Side-chain requirements of an antibody Fv designed against an iron-only hydrogenase system regulator

The binder covers a surface of the bacterial iron-only hydrogenase system regulator that runs from a helix, through a short loop, onto several strands, mixing hydrophobic and charged side chains with accessible backbone.

Target sequence: MKKRIGSVAVVVDKREKVSDQINKILSKNAECIIGRMGIPSAEHGLSMISLIVEGTPDQIGAITGQLGNLPGVNLKSALTAVEVE

Starting Fv: VH: EVQLVQSGAEVKKPGASVKVSCKASGYTLTDYAMHWVRQAPGQGLEWIGGIILKYNDIKYRQKFQGRVTMTADTSTSTVYMELSSLRSEDTAVYYCARNLTGVYYYSGRPILGVWGQGTLVTVSS VL: DVQVTQSPSSLSASVGDRVTITCRSSQSLKLILIGNLLSWYLHKPGKAPQLLIYEASKRASGVPDRFSGSGSGTDFTLTISSLQPEDFATYYCMQSRYYPATFGQGTKVEIK

Predicted structure:
Amino acid sequence: MKKRIGSVAVVVDKREKVSDQINKILSKNAECIIGRMGIPSAEHGLSMISLIVEGTPDQIGAITGQLGNLPGVNLKSALTAVEVE
Amino acid sequence: EVQLVQSGAEVKKPGASVKVSCKASGYTLTDYAMHWVRQAPGQGLEWIGGIILKYNDIKYRQKFQGRVTMTADTSTSTVYMELSSLRSEDTAVYYCARNLTGVYYYSGRPILGVWGQGTLVTVSS
Amino acid sequence: DVQVTQSPSSLSASVGDRVTITCRSSQSLKLILIGNLLSWYLHKPGKAPQLLIYEASKRASGVPDRFSGSGSGTDFTLTISSLQPEDFATYYCMQSRYYPATFGQGTKVEIK
């Protein structure tokens, strides 16, 4: 089975007030999230969340797709494939 | 010194609710996940759920979904677990337990490093 | 739910004995970046449980080195190299890779 490991950088416009929605998405997908760090508030109306992930392309795609559909959320991922038996 | 001190034993009738408190000291409540585990008489340990205050993230085991509520009061450094619609099979010792490491590690998955003393809840039929 | 099954359910032993308890998971508990999410706990009646081992093989702070954990994937072992009087207790493994976290049924270690 092929897995992906890496990070997802998420930048959030705080004016859109989507933090509860973000937290719900991350909570529902917690099984492929192994680390999470964020700056709780940014003086310029932005916040950033860094995720460390391990999962299948479908599992990670669910996170990035759901977050990317939220207003004011931009993300980029840096992932590498790992062969797992 | 990290300590978790729970409220005292409770006796309840079927259909009632119970709210168990867990007062934390020696650390910042929002930095660590808190979990609840129970043990019914003659049974093993059972994870009920957990709360990560920093992310407003609460997870319950499905069998308790709809009957359990976990809350916290950061001003008193206290976490609560309320279990409603009590049945005789809910008779158990209920433990709060803090994760070994802060919320950045393992994404708050339970690795239960510090335990409260336990609270006996008896549901009499 | 991921099932974890301990063996044996109980055992009798003497002080000084080597004791081995196994834990088998219905799913692999191995994560590439953080290892195997399996922990071991000691529990005595009237006391709170105590964490012994996390990540399958790491001893928690203050746990004597006679306790060791090993295994990977689905099969795990707790070993007590020389049983002491304070080690008579019930031992639990717990997996925490998947939600809900699940405990094994317990292994009671009794004095012979």

Structures and outcomes alike are computed rather than measured, each effect coming from a comparison of predicted interfaces. Numbering is sequential along each chain. Binder residues are marked VH or VL, and unmarked residues belong to the target. Each round edits the parent sequence, the best design so far.

The first round combines VH Y104->L and VL I34->Y, whose original residues rest against target M37 and I34, respectively. Should these edits be adopted, the target is predicted to be held more weakly, so both are dropped. The model finds no reliable placement for this variant, leaving the cause open.

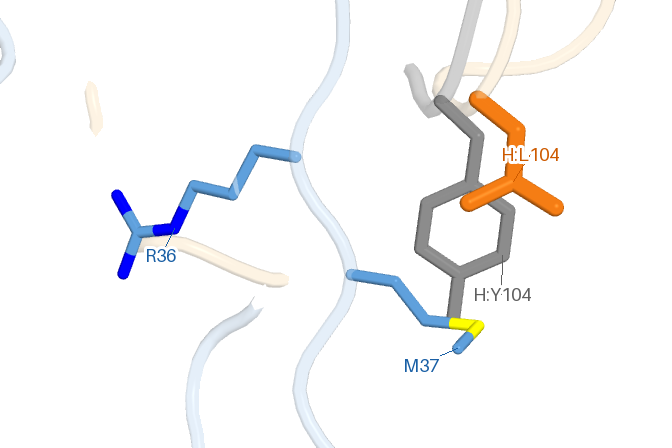
VH Y104->L is shown near R36 and M37, with the old side chain gray, the new one orange and target residues blue. Dashes in these pictures mark polar contacts in a single prediction; the text counts only contacts that most of the models share.

Round two makes VH Y55->T, VH N56->S and VL L31->Y. VH Y55 hydrogen-bonds to N23 and R36 and lies against the latter, VH N56 grazes D20, and VL L31 contacts E54. The variant is expected to bind far more weakly than the parent sequence and is discarded. No dependable complex emerges, so the loss of the ring beside R36 is only one possible cause.

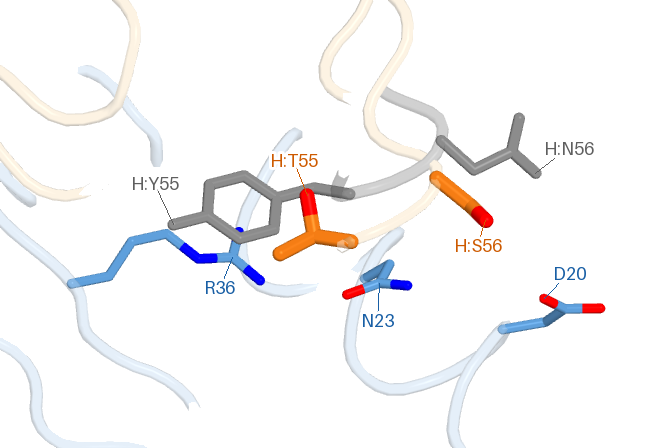
VH Y55->T and VH N56->S are shown with D20, N23 and R36.

Round three introduces VH Y104->T, VH S107->M and VL L31->R. The tyrosine touches M37, the serine contacts I33 and I34 and bonds to the I33 backbone, and the leucine meets E54. Relative to the parent sequence, this combination is predicted to bind better, and it is carried forward. VH T104 pairs backbone to backbone with R36, VH M107 lies across L26, A30, I33 and R36, and VL R31 forms a salt bridge with E54. Flexible methionine plausibly suits that largely hydrophobic patch, though any of the edits could account for the gain.

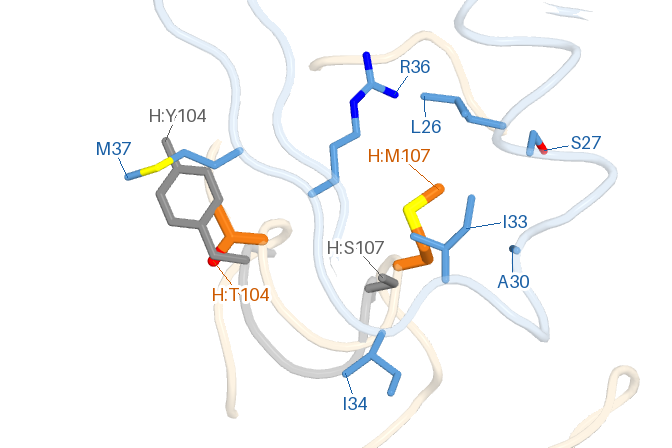
VH S107->M and VH Y104->T are shown with L26, A30, I33, R36 and M37.

In round four, VL R31->G and VL L33->V replace the salt-bridge partner of E54 and a leucine touching I5. I would call the pair a loss for predicted binding, and the parent sequence stands. Valine still reaches I5, but glycine hardly meets E54. The missing charge pair may be responsible, although the shorter valine could contribute.

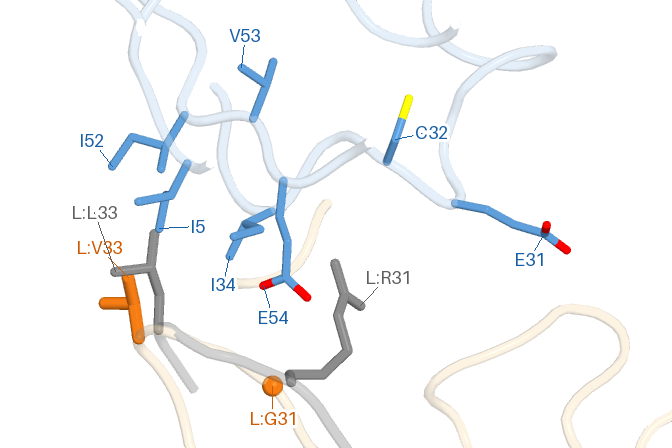
VL R31->G and VL L33->V are shown with I5, I34, I52 and E54.

Round five tests VH Y55->W alone, where tyrosine lies against N23 and R36 and bonds to N23 through its backbone. With this edit, the target is expected to be held more tightly, and tryptophan joins the parent sequence. The contacts are unchanged and do not explain the gain, though the broader ring may cover the same residues more fully.

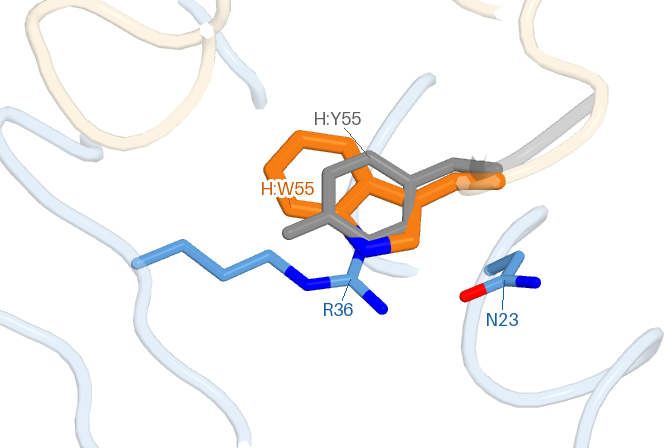
VH Y55->W is shown with N23 and R36.

Round six brings VH Y106->R, VH M107->F and VL S28->I. The tyrosine pairs with the I34 backbone, the methionine occupies the patch around L26, and the serine has no lasting contact. The variant is predicted to show far weaker binding and is set aside. Both new VH residues keep those contacts, but VH T104 loses its bond to R36 and VH R109 lets go of E31, suggesting that the edits displace their shared loop.

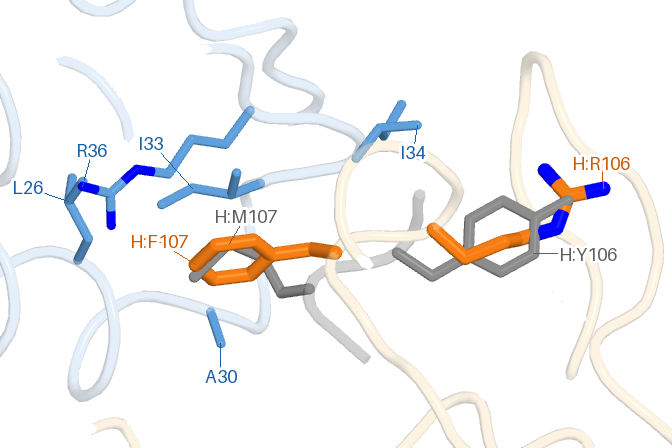
VH M107->F and VH Y106->R are shown with L26, A30, I33, I34 and R36.

Round seven makes VL L33->P, at a leucine that touches I5 and bonds to E54 through its backbone. Relative to the parent sequence, modelled binding is far worse, so leucine stays. Proline only brushes I5 and loses the bond, while neighbouring VL I32 loses its hold on K3 and E54. Proline lacks an amide hydrogen and restricts the backbone, which probably disrupts the way this loop meets the carboxylate.

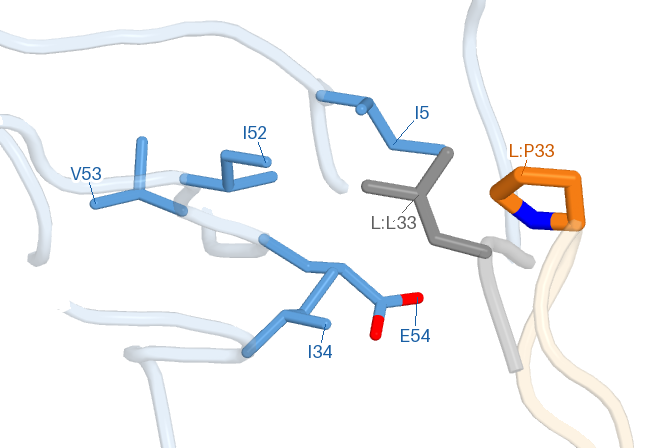
VL L33->P is shown with I5, I34, I52 and E54.

Round eight pairs VL I34->G with VL Y98->N. The isoleucine contacts target I34, while the tyrosine scarcely reaches E31. I would call the pair a gain for predicted binding, and both edits are kept. VL N98 touches and hydrogen-bonds to E31. Glycine makes no stable contact, but VH Y106, VL R31 and VL L33 now close around target I34, and VL R31 bonds to the E31 backbone instead of pairing with E54. The room left by glycine, the new polar contacts, or both may be responsible.

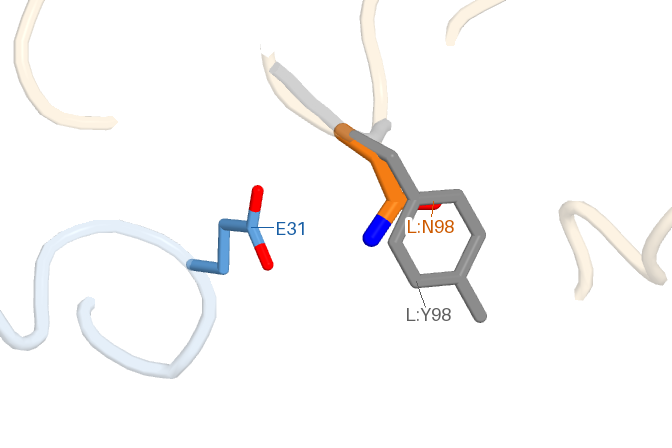
VL Y98->N is shown with E31.

Round nine applies VL R31->Y, VL L33->V and VL R97->P. VL R31 engages E31 and I34, VL L33 engages I5, I34 and E54, and VL R97 sits near the like-charged K3. Should these edits be adopted, the target is expected to be held far more weakly, so none is retained. Without a credible bound structure, the loss cannot be traced to particular contacts.

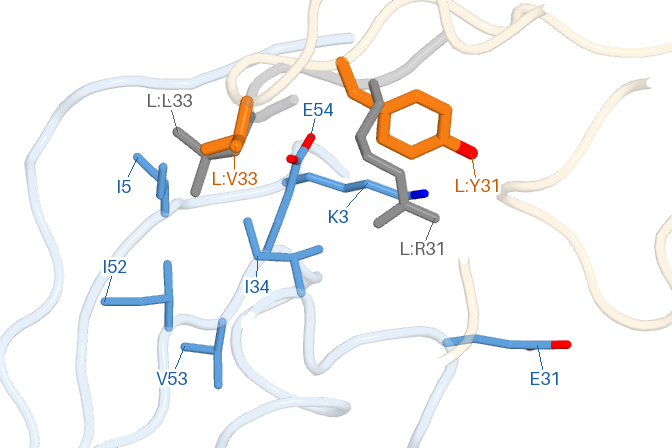
VL L33->V and VL R31->Y are shown with K3, I5, E31, I34 and E54.

Round ten tries VH Y106->F and VL Y99->H. These tyrosines bond through their backbones to I34 and E31, respectively, and the first also leans on I34. The variant is predicted to bind on par with the parent sequence, which remains in place. These contacts all survive, although VH R109 loses its bond to E31. Neither tyrosine hydroxyl appears essential.

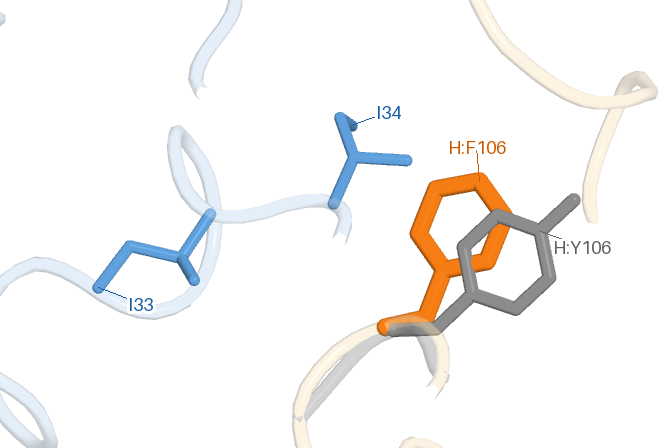
VH Y106->F is shown with I33 and I34.

In round eleven, VH D57->T, VH Y106->N and VL Y99->W replace a hydrogen-bond partner of S27 and the same tyrosines beside I34 and E31. Relative to the parent sequence, computed binding is far worse, and the edits are dropped. Threonine and tryptophan make only glancing contacts, and asparagine keeps the backbone bond but no longer covers I34. VL R31 and VL N98 also loosen from E31, so several losses probably add up, despite a new contact between VH Y105 and I34.

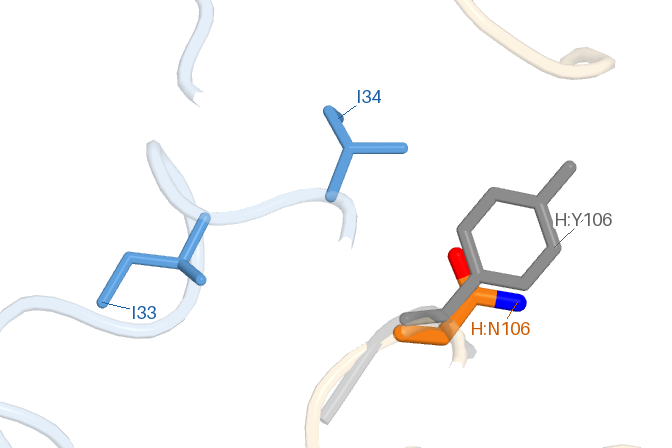
VH Y106->N is shown with I33 and I34.

Round twelve combines VH Y106->I, VH M107->F and VL L33->V. The tyrosine and leucine flank I34, and the methionine covers the L26 patch. I would call this a large loss for predicted binding, leaving the parent sequence unchanged. Phenylalanine keeps the patch and adds S27, but VH I106, VL V33 and VL R31 all fail to pack against I34, and valine lacks the backbone bond to E54. Uncovering I34 is a likely contributor.

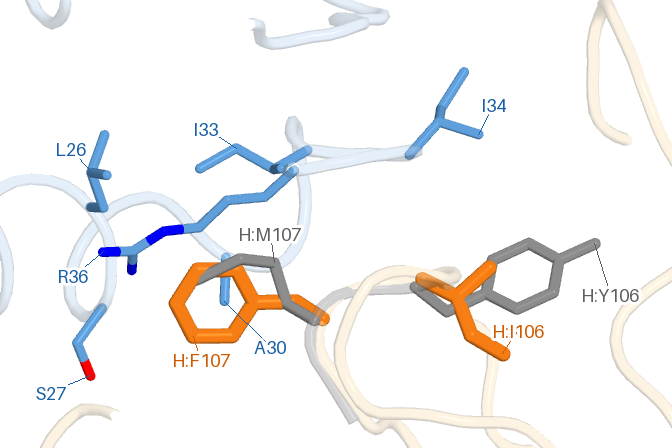
VH M107->F and VH Y106->I are shown with L26, S27, A30, I33, I34 and R36.

Round thirteen makes VH D57->S and VL L33->M, where aspartate bonds to S27 and leucine meets I5, I34 and E54. With these edits, the target is predicted to be held far more weakly, and neither is kept. Serine still bonds to S27, but VH K59 no longer does, and methionine trades I34 for I52. Either change could underlie the decline.

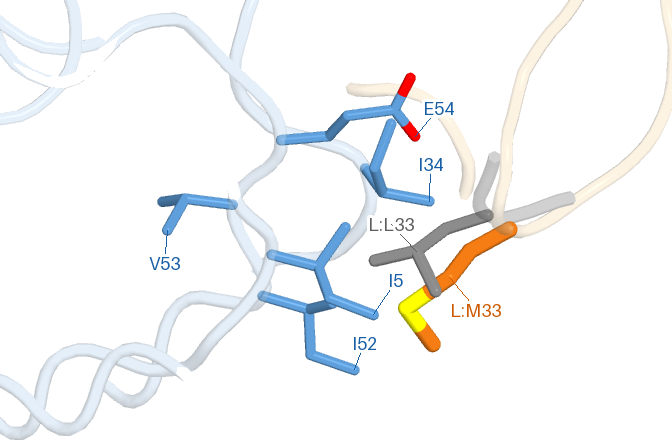
VL L33->M is shown with I5, I34, I52 and E54.

Round fourteen introduces VH M107->Y, VH R109->H and VL R97->H. The methionine sits on the L26 patch, VH R109 bonds to the backbones of A30, E31 and I33, and VL R97 lies near K3. The variant is expected to show weaker binding and is not pursued. Tyrosine adds a bond to R36 and the like-charge pairing disappears, but VH H109 makes none of the arginine's bonds and VH W55 loses packing against N23. Histidine may be too short to reach those backbone carbonyls.

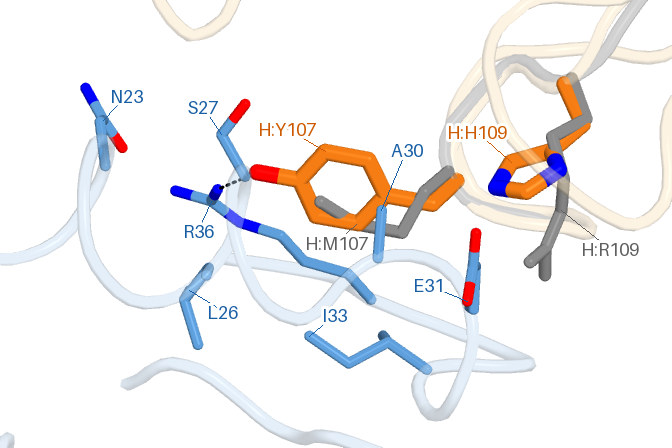
VH M107->Y and VH R109->H are shown with N23, L26, A30, E31, I33 and R36.

Round fifteen tests VL I32->S, at an isoleucine touching K3, I5, E54, V82 and V84. Relative to the parent sequence, the variant is predicted to bind worse, so isoleucine stays. Serine preserves the backbone bond to E54 but lies against V84 alone, implying that hydrophobic bulk matters here.

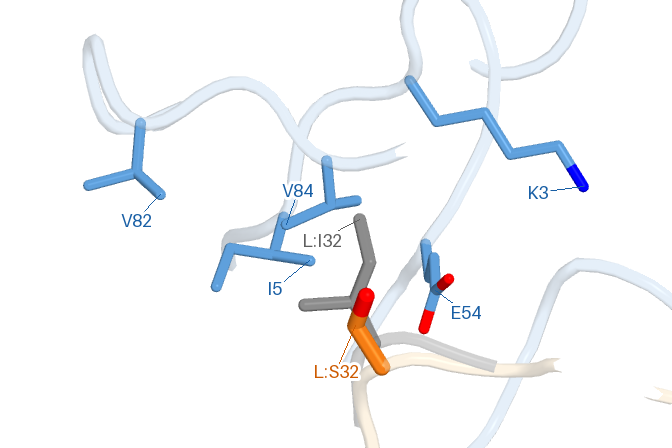
VL I32->S is shown with K3, I5, E54, V82 and V84.

The best design overall comes from round eight and carries VH Y55->W, VH Y104->T, VH S107->M, VL L31->R, VL I34->G and VL Y98->N. It is predicted to bind far better than the start, with moderate confidence in the modelled interface.

Final Fv: VH: EVQLVQSGAEVKKPGASVKVSCKASGYTLTDYAMHWVRQAPGQGLEWIGGIILKWNDIKYRQKFQGRVTMTADTSTSTVYMELSSLRSEDTAVYYCARNLTGVTYYMGRPILGVWGQGTLVTVSS VL: DVQVTQSPSSLSASVGDRVTITCRSSQSLKRILGGNLLSWYLHKPGKAPQLLIYEASKRASGVPDRFSGSGSGTDFTLTISSLQPEDFATYYCMQSRNYPATFGQGTKVEIK

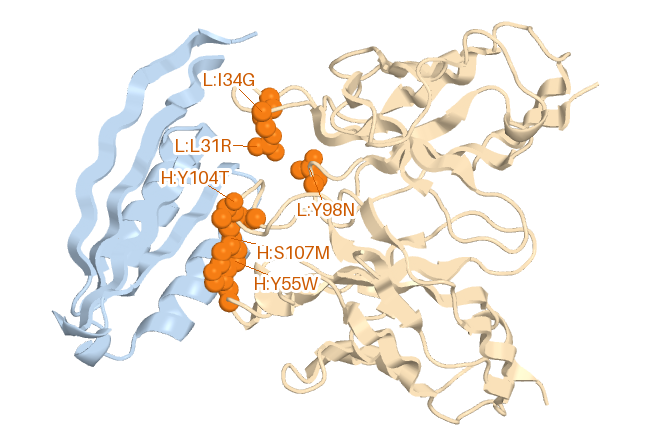
The final complex is shown with the target pale blue, the binder pale orange and side chains that differ from the start as orange spheres.

The predictions favor a binder that combines backbone hydrogen bonds with hydrophobic cover. On VH, this means tryptophan at 55 against N23 and R36, threonine at 104 beside R36, an aromatic ring at 106 over I34, and methionine at 107 on the L26 patch. Polar anchoring comes from VH R109 along the target loop and from VH D57 and VH K59 at S27. On VL, the favored arrangement has isoleucine at 32 and leucine at 33 covering the strands, with their backbones available to E54, alongside arginine at 31, glycine at 34 and asparagine at 98. Single edits argue most clearly against proline at VL 33 and serine at VL 32. Combined edits argue more tentatively against aromatic residues at VH 107, replacing VH D57 or VH R109, and changes that uncover target I34.